The target is a bacterial Roadblock/LAMTOR2 domain-containing protein: MSFKSILTDLVQSVPGASGAIIADWEGETVDHVALIDDYELKIMAAHLGIILSRMKELQGRLSADPVHEAVITLADQRVILGPVGDDYSLVLTLGRQAIPGRAMVRFRQVRDILMKEIY

The starting design is a 67-residue minibinder: SEAALEAVVRKYLRLLGAESEPGEPAWDIAAEAMRRFRDFAARYGLNSVDVDVDSGGTLYITITKEN

Modelled complex:
């Protein structure tokens, strides 16, 4: 029951995944797995975690249908991110060769596992 | 540009089923999110952010380089 083992399984189960991170509300890394540059993964998760927190706040204020996750396409990579409860975010990074549909399925499954582990 | 930022903020709010204007809380929160995406994009030499939402509740953010 460790975040490291859960994140390792996520990355290993998604061909083309380059890393995964769970971060807190303030953007601080709780744990991570990086197959590429560790520092860049942490910076990315910090920025995106804050943005996701703002988006969650907006959706609550508007009573809008929930947005469960975001997929960011930039240059030659994709990033899947989404909240884990009210206090954390999960970020999965994908290289050019990853299969987005498979990645999304695993992302959602692992988010559910993390929800049960944290809360 | 500021006009481009305003356009994507308005699009994002509309996708969420809302209309809002600068200075209102919903606008300000949405604007901060889109501005942070644009600033994040600058790390990669990119300057344009677009947004869409599918019927399953997945938000798609596309970051590109324009003009």
């Amino acid at each position: 029951m460790s975040f490291k083992s859960i994140l390792t399984d996520l990355v290993q189960s998604v061909p083309g995944a380059s890393g995964a991170i769970i971060a807190d509300w303030e953007g601080e890394t709780v744990d991570h797995v990086a197959l590429i540059d560790d520092y860049e993964l942490k910076i990315m998760a910090a920025h995106l975690g804050i943005i996701l927190s703002r988006m969650k706040e907006l959706q609550g204020r508007l009573s809008a249908d929930p947005v469960h996750e975001a997929v960011i396409t930039l240059a030659d990579q994709r990033v899947i991110l989404g909240p884990v409860g009210d206090d954390y975010s999960l970020v999965l990074t994908l290289g050019r060769q990853a299969i987005p549909g498979r990645a999304m399925v695993r992302f959602r499954q692992v988010r559910d596992i993390l929800m049960k582990e944290i809360y | 540009s500021e006009a481009a930022l305003e356009a994507v903020v308005r699009k994002y709010l509309r996708l969420l089923g809302a209309e809002s204007e600068p200075g209102e809380p919903a606008w300000d929160i949405a604007a901060e999110a889109m501005r942070r995406f644009r600033d994040f994009a600058a790390r990669y030499g990119l300057n344009s952010v677009d947004v869409d939402v599918d019927s399953g509740g997945t938000l798609y953010i596309t970051i590109t380089k324009e003009n």

The site has two parts. The target's helices offer a hydrophobic stripe, including Leu48, Ile51, Met55 and Leu58, bordered by charged Glu40, Arg54 and Arg61. Alongside runs an exposed strand, from Glu69 to Thr73. The binder lays two helices over the stripe and pairs its second strand with the target's, backbone to backbone.

Every structure and outcome here is computed, and none is measured. Each variant is compared with the template, the best design up to that point.

## Variant 1: positions 25 and 30

With p.Pro25Tyr and p.Ala30Arg in its second helix, the design is likely a far poorer binder than the template. Binder Pro25 originally rests against target Arg61, while Ala30 just grazes target Leu58. The variant cannot be placed reliably on the target, so its contacts are unknown. Either bulky replacement might disturb how the helix sits. The starting design remains the template.

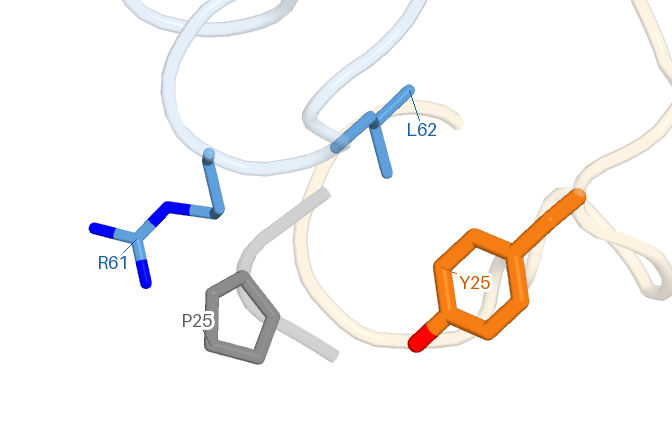
The p.Pro25Tyr change, overlaid on the earlier design's pose, with the old side chain gray, the new one orange, and target Arg61 and Leu62 blue. Here and below, any dashes link polar atoms that lie close in one sampled model; only those that persist from model to model count as bonds in the text.

## Variant 2: positions 32 and 53

In the variant carrying p.Glu32Asp and p.Val53Leu, predicted recognition of the target is better. On the binder's second helix, Glu32 simply leans on target Arg54, whereas the shorter Asp32 forms a salt bridge with it. On the first strand, Leu53 reaches target Pro66 and Val67, where valine has no consistent contact. Either the charge pair or the added hydrophobic packing could explain the gain. Both changes enter the template.

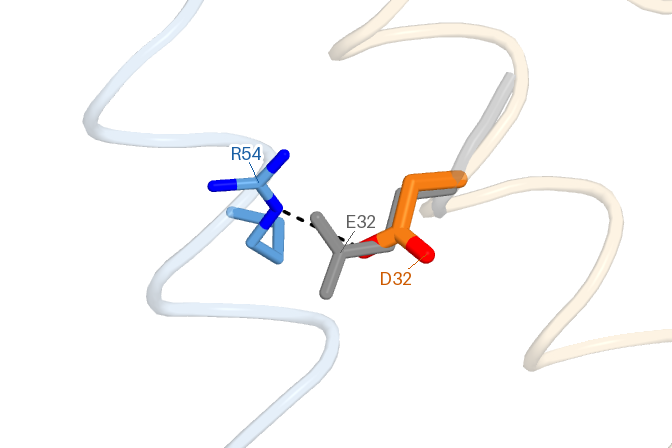
The p.Glu32Asp change beside target Arg54.

## Variant 3: position 61

For p.Ile61Tyr, the computed verdict is detrimental. This second-strand residue keeps its backbone hydrogen bonds to target Val71 and Thr73 and its contact with Ile72, and now also meets Ala70. However, binder Leu16 and Leu53 lose target Pro66, and binder Phe37 loses target Met55. The ring may be too large to fit without shifting its neighbors, and it is not kept.

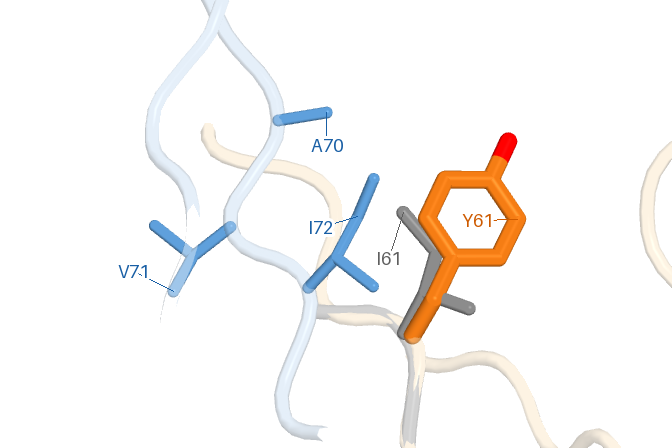
The p.Ile61Tyr change with target Ala70, Val71 and Ile72.

## Variant 4: positions 30 and 63

Together, p.Ala30Gln and p.Ile63Arg likely disfavor complex formation strongly. Binder Ile63, on the second strand, touches target Ile72 and Leu74 and makes a backbone hydrogen bond to Thr73. Arginine gives up all three interactions, while Gln30 finds no lasting partner. A long, charged side chain plausibly suits this hydrophobic spot badly, although position 30 could also contribute. Neither change is retained.

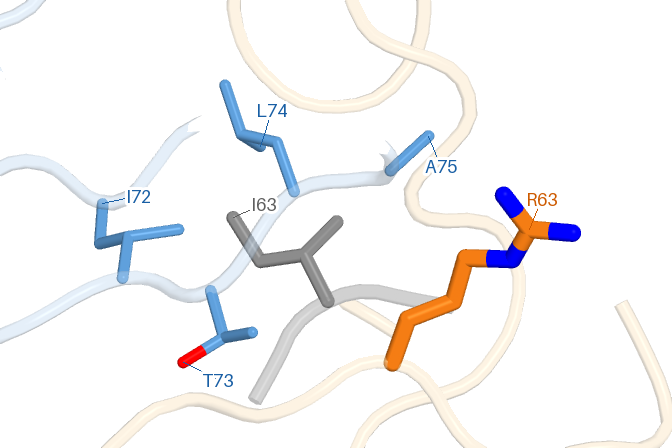
The p.Ile63Arg change near target Ile72, Thr73, Leu74 and Ala75.

## Variant 5: position 61

After p.Ile61Val, the binder is predicted to hold the target more tightly than the template does. Valine preserves the backbone bonds to target Val71 and Thr73 and the packing against Ile72. Elsewhere, binder Arg43 gains target His47, and binder Leu53 loses target Pro66. These contacts do not clearly explain the gain, but a smaller, strand-friendly side chain may fit more easily, consistent with the tyrosine result. Val61 joins the template.

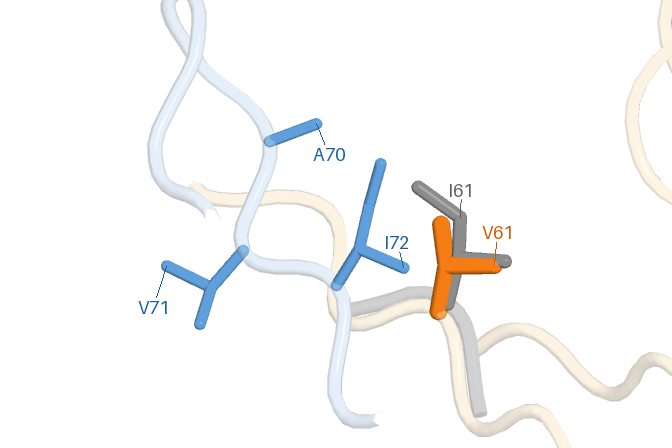
The p.Ile61Val change with target Ala70, Val71 and Ile72.

## Variant 6: position 33

Introducing p.Ala33Tyr likely makes a far poorer binder than the template. From the second helix, Ala33 only brushes target Ile51, Arg54 and Met55. Tyrosine presses against all three, but binder Phe37 loses Met55, and binder Arg36 ends up near the similarly charged Arg54. The ring probably crowds the space between the helices, so the template stays as it is.

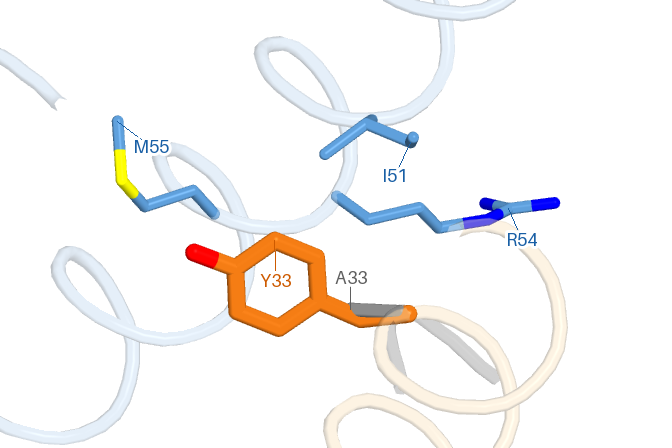
The p.Ala33Tyr change facing target Ile51, Arg54 and Met55.

## Variant 7: positions 33 and 63

With p.Ala33Val and p.Ile63Ala, modelled recognition of the target improves. Binder Val33 settles against target Arg54 and Met55, perhaps filling a gap that tyrosine overfills. Binder Ala63 gives up packing against target Ile72 and Leu74 but keeps the backbone bond to Thr73. Binder Arg36 again approaches target Arg54, so that proximity alone is unlikely to explain the tyrosine result. Neither change can take sole credit, and both are carried forward.

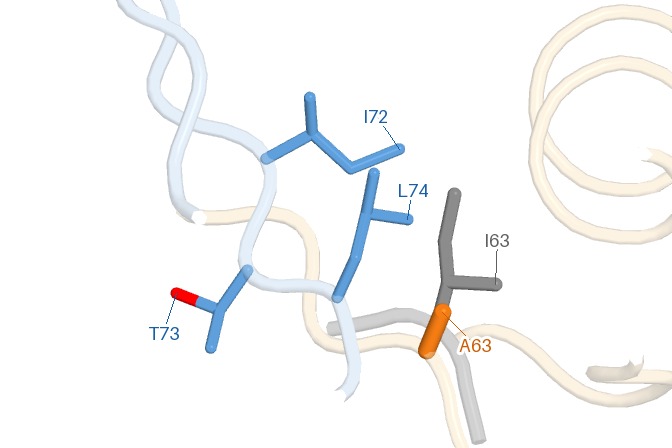
The p.Ile63Ala change beside target Ile72, Thr73 and Leu74.

## Variant 8: position 29

The prediction for p.Ile29Ala is that it is inconsequential. On the binder's second helix, Ile29 touches target Arg54, Glu57, Leu58 and Arg61, while alanine reaches only Leu58. The lost partners are flexible, charged residues, so packing against them may be worth little. The template keeps Ile29.

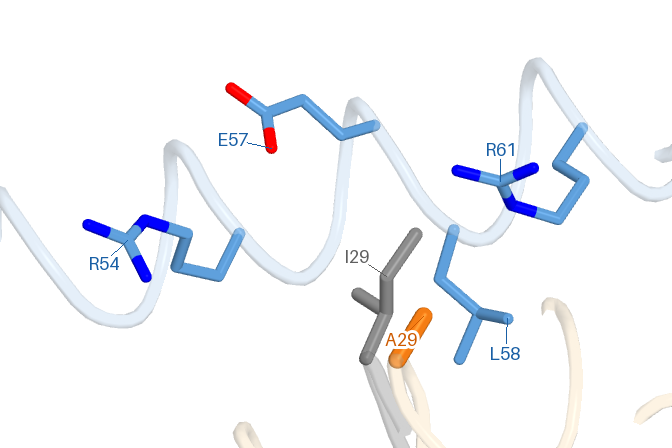
The p.Ile29Ala change among target Arg54, Glu57, Leu58 and Arg61.

## Variant 9: positions 46 and 53

Combining p.Leu46Ile and p.Leu53Gly likely disfavors complex formation. In a binder loop, Ile46 keeps leucine's contact with target Leu74 and adds Ala75. Gly53 loses target Val67, as does binder Leu59. Glycine removes hydrophobic surface and tends to loosen strands, making it the more plausible cause, though it is not tested alone. Both changes are dropped.

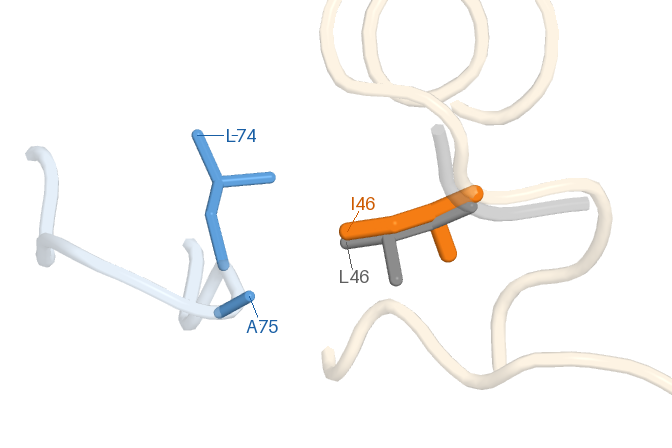
The p.Leu46Ile change next to target Leu74 and Ala75.

## Variant 10: positions 37 and 44

After p.Phe37Leu and p.Tyr44His, the binder is expected to hold on about as tightly as the template does. Both sit on the second helix. Leu37 keeps target Ile51 but loses Met55. His44 keeps target Leu74 but loses Met44 and the hydrogen bond to Glu40. The remaining packing appears sufficient, but the template is unchanged.

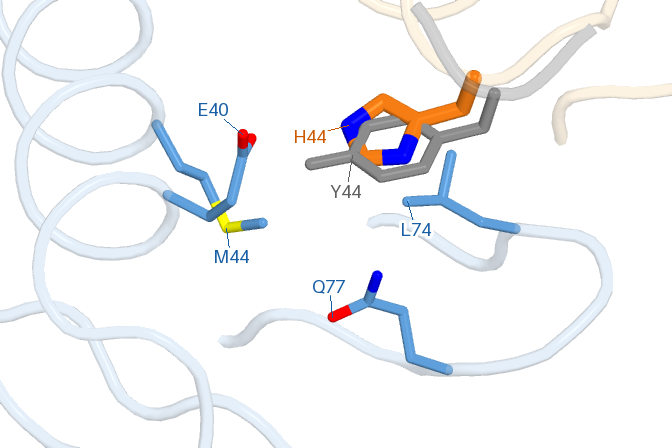
The p.Tyr44His change with target Glu40, Met44, Leu74 and Gln77.

## Variant 11: positions 56 and 60

A binder with p.Gly56Gln and p.Tyr60Phe is likely on par with the template. Gly56, in a binder loop, hardly meets the target, whereas glutamine hydrogen-bonds to target Arg108. On the second strand, Phe60 lies against target Val71 just as tyrosine does. The new bond brings no evident benefit, possibly because water competes for such partners. Neither change is adopted.

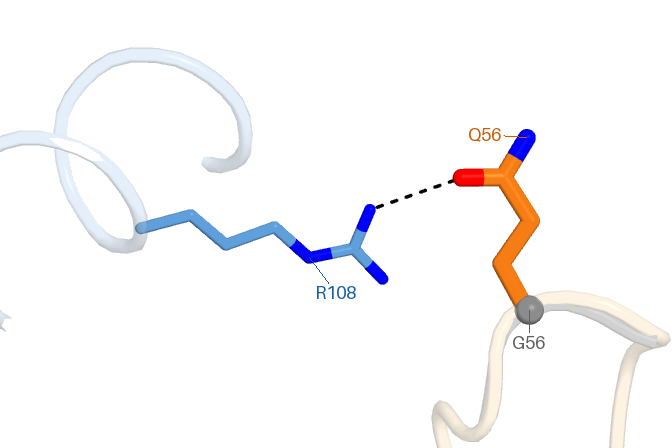
The p.Gly56Gln change beside target Arg108.

## Variant 12: positions 33 and 48

In the p.Val33Ile and p.Ser48Ala variant, predicted recognition of the target is intact. Binder Ile33 retains valine's contacts with target Arg54 and Met55 and extends to Leu58. Position 48, on the first strand, has no stable target contact as either serine or alanine. There seems to be room for one more carbon at position 33, with no clear reward. The template stands.

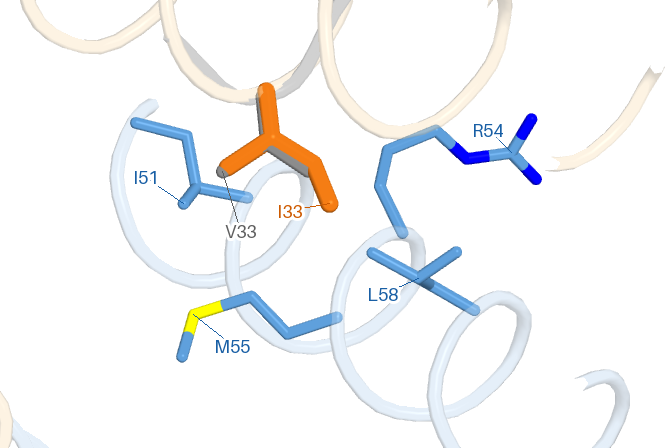
The p.Val33Ile change facing target Ile51, Arg54, Met55 and Leu58.

## Variant 13: positions 12 and 63

For p.Tyr12Lys with p.Ala63Leu, the computed verdict is strongly detrimental. On the binder's first helix, Tyr12 covers target Leu58. Lysine only skims it, and neighboring Leu13 loses it too. Binder Leu63 restores packing against target Ile72 and Leu74, yet binder Gly57 loses its backbone bond to target Glu69. A charge over the hydrophobic stripe, extra bulk on the strand, or both may be responsible. Neither is kept.

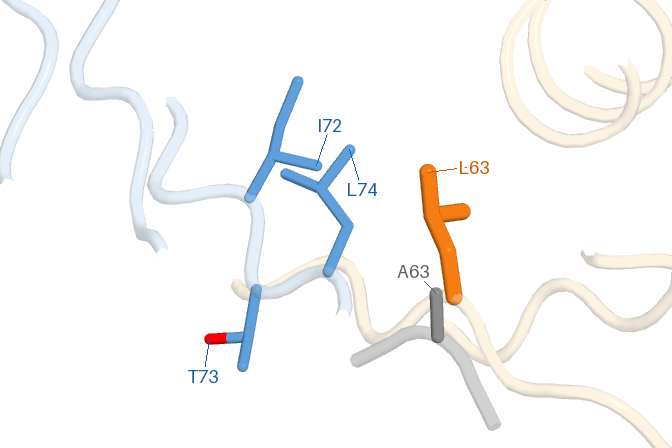
The p.Ala63Leu change beside target Ile72, Thr73 and Leu74.

## Variant 14: positions 26 and 40

The pair p.Ala26Phe and p.Phe40Met likely works against complex formation. On the second helix, Phe26 meets target Leu58, Arg61 and Leu62, where alanine makes scant contact. Binder Met40 keeps target His47, Leu48 and Ile72, trading Met44 for Leu74. The contacts alone do not explain the decline. Flexible methionine may fill its pocket less well than a ring, or Phe26 may crowd its surroundings. Both are set aside.

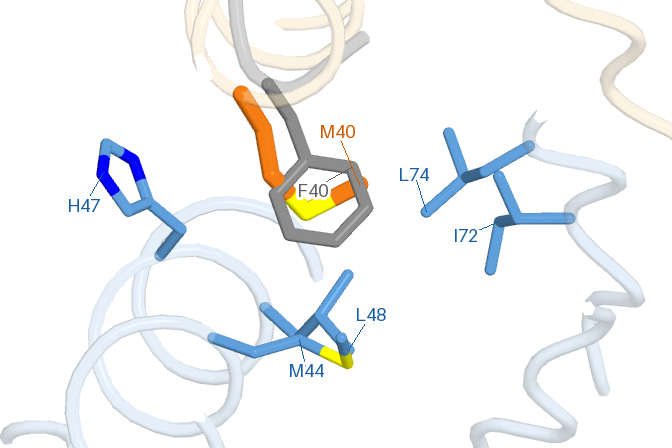
The p.Phe40Met change among target Met44, His47, Leu48, Ile72 and Leu74.

## Variant 15: positions 33 and 37

After p.Val33Thr and p.Phe37Trp, the modelled grip on the target roughly matches the template's. Binder Thr33 retains only light contact with target Arg54 and Met55. Trp37 keeps target Ile51 and Met55 and adds Leu48, Ala70, Ile72 and Leu81. The larger ring might offset a loss at position 33, or both changes might be neutral. The template takes neither.

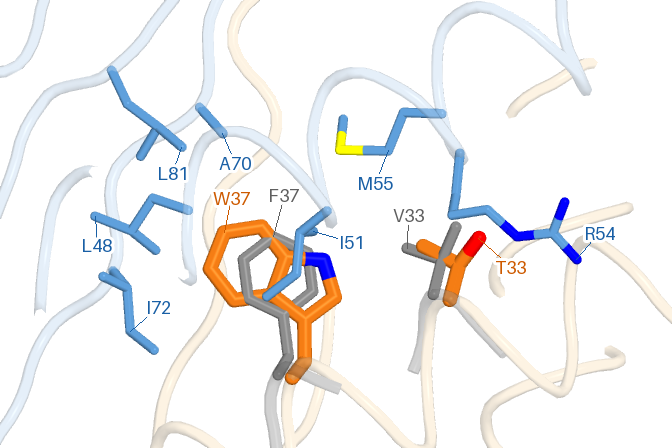
The p.Phe37Trp and p.Val33Thr changes with target Leu48, Ile51, Arg54, Met55, Ala70, Ile72 and Leu81.

## Variant 16: position 33

On its own, p.Val33Ile likely leaves the binder on par with the template. Isoleucine again adds target Leu58 to the contacts with Arg54 and Met55, and binder Phe37 picks up target Ile72. This supports the inference that valine already supplies the useful packing here. Val33 stays.

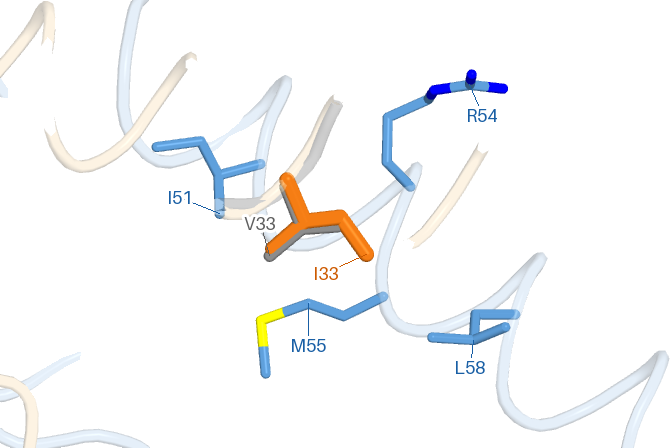
The p.Val33Ile change with target Ile51, Arg54, Met55 and Leu58.

## Variant 17: positions 33 and 44

With p.Val33Glu and p.Tyr44Leu, predicted recognition is far poorer. Binder Glu33 adds target Ile51 to valine's contacts but forms no salt bridge with Arg54, so its charge may be buried without compensation. Binder Leu44 keeps only target Leu74, losing Met44 and the hydrogen bond to Glu40, and binder Arg43 loses its salt bridge to Glu40. Since histidine at position 44 sheds the same direct contacts harmlessly, Glu33 is the stronger suspect. Neither change is retained.

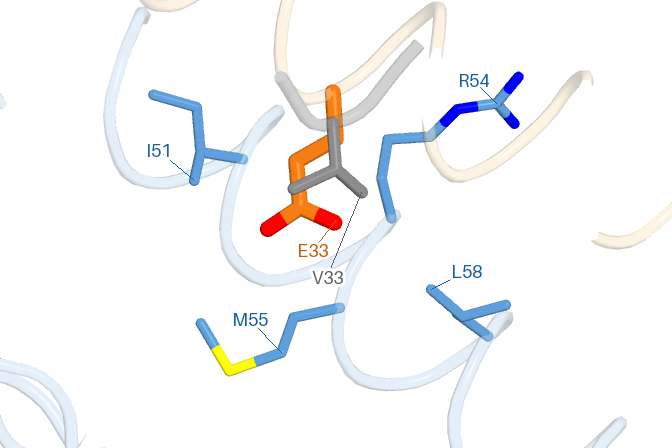
The p.Val33Glu change facing target Ile51, Arg54, Met55 and Leu58.

## Variant 18: position 37

Taken alone, p.Phe37Leu is computed to be inconsequential. Leucine again holds target Ile51 and lets go of Met55, while binder Tyr44 loses target Met44. Position 37 apparently does not require an aromatic ring, though Phe37 remains in the template.

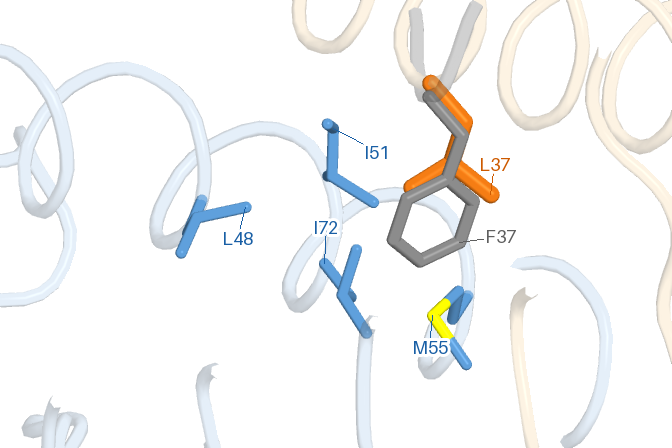
The p.Phe37Leu change among target Leu48, Ile51, Met55 and Ile72.

## Variant 19: positions 37 and 59

Together, p.Phe37Lys and p.Leu59Val likely disfavor complex formation by a wide margin. Binder Lys37 touches only target Ile51, as the tolerated leucine does, but brings a charge into hydrophobic surroundings. On the second strand, Val59 preserves leucine's contacts and adds target Met55, while binder Leu53 loses target Val67. Burying lysine is a plausible cause, although Val59 may share the blame. Both are discarded.

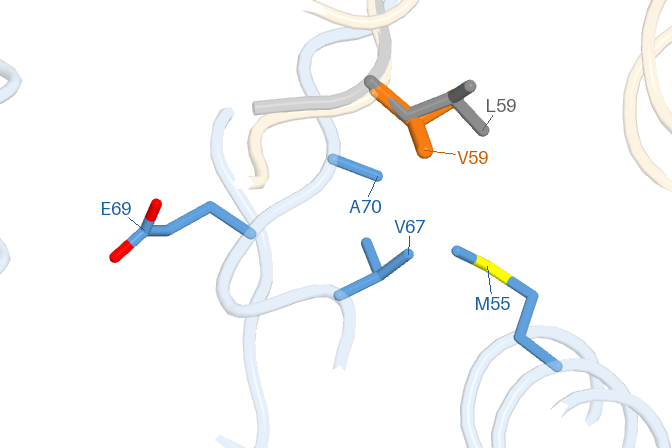
The p.Leu59Val change near target Met55, Val67, Glu69 and Ala70.

## What this target wants

The best design in the series is variant 7: SEAALEAVVRKYLRLLGAESEPGEPAWDIAADVMRRFRDFAARYGLNSVDVDLDSGGTLYVTATKEN

It carries p.Glu32Asp, p.Ala33Val, p.Val53Leu, p.Ile61Val and p.Ile63Ala. Its interface is modelled with confidence, and it is predicted to bind far better than the starting design.

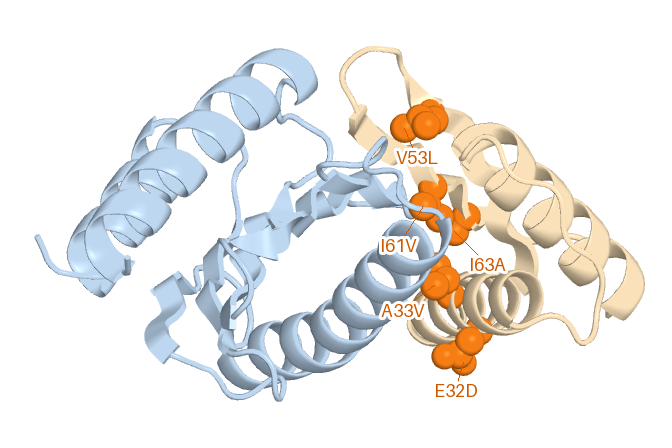
The whole final complex, with the target pale blue, the binder pale orange, and side chains that differ from the start as orange spheres.

The predictions favor a binder strand, from Gly57 to Ala63, paired with the backbone of target His68 to Thr73. Compact side chains suit its far end: valine beats isoleucine and tyrosine at position 61, and paired changes point to alanine at 63.

Over the target's helices, they favor hydrophobic cover from binder Tyr12, Leu13, Leu16, Phe37 and Phe40. Position 33 suits valine or isoleucine, while 37 accepts leucine and, alongside Thr33, tryptophan. At the edges, binder Asp32 against target Arg54 and binder Leu53 against target Val67 are favored as a pair. Binder positions 29, 44, 48, 56 and 60 each tolerate at least one substitution.

The clearest thing to avoid is tyrosine's bulk at binder position 33 or 61. With less certainty, since the changes come in pairs, the predictions also argue against charges at 12, 33, 37 and 63, long polar side chains at 30, and glycine at 53.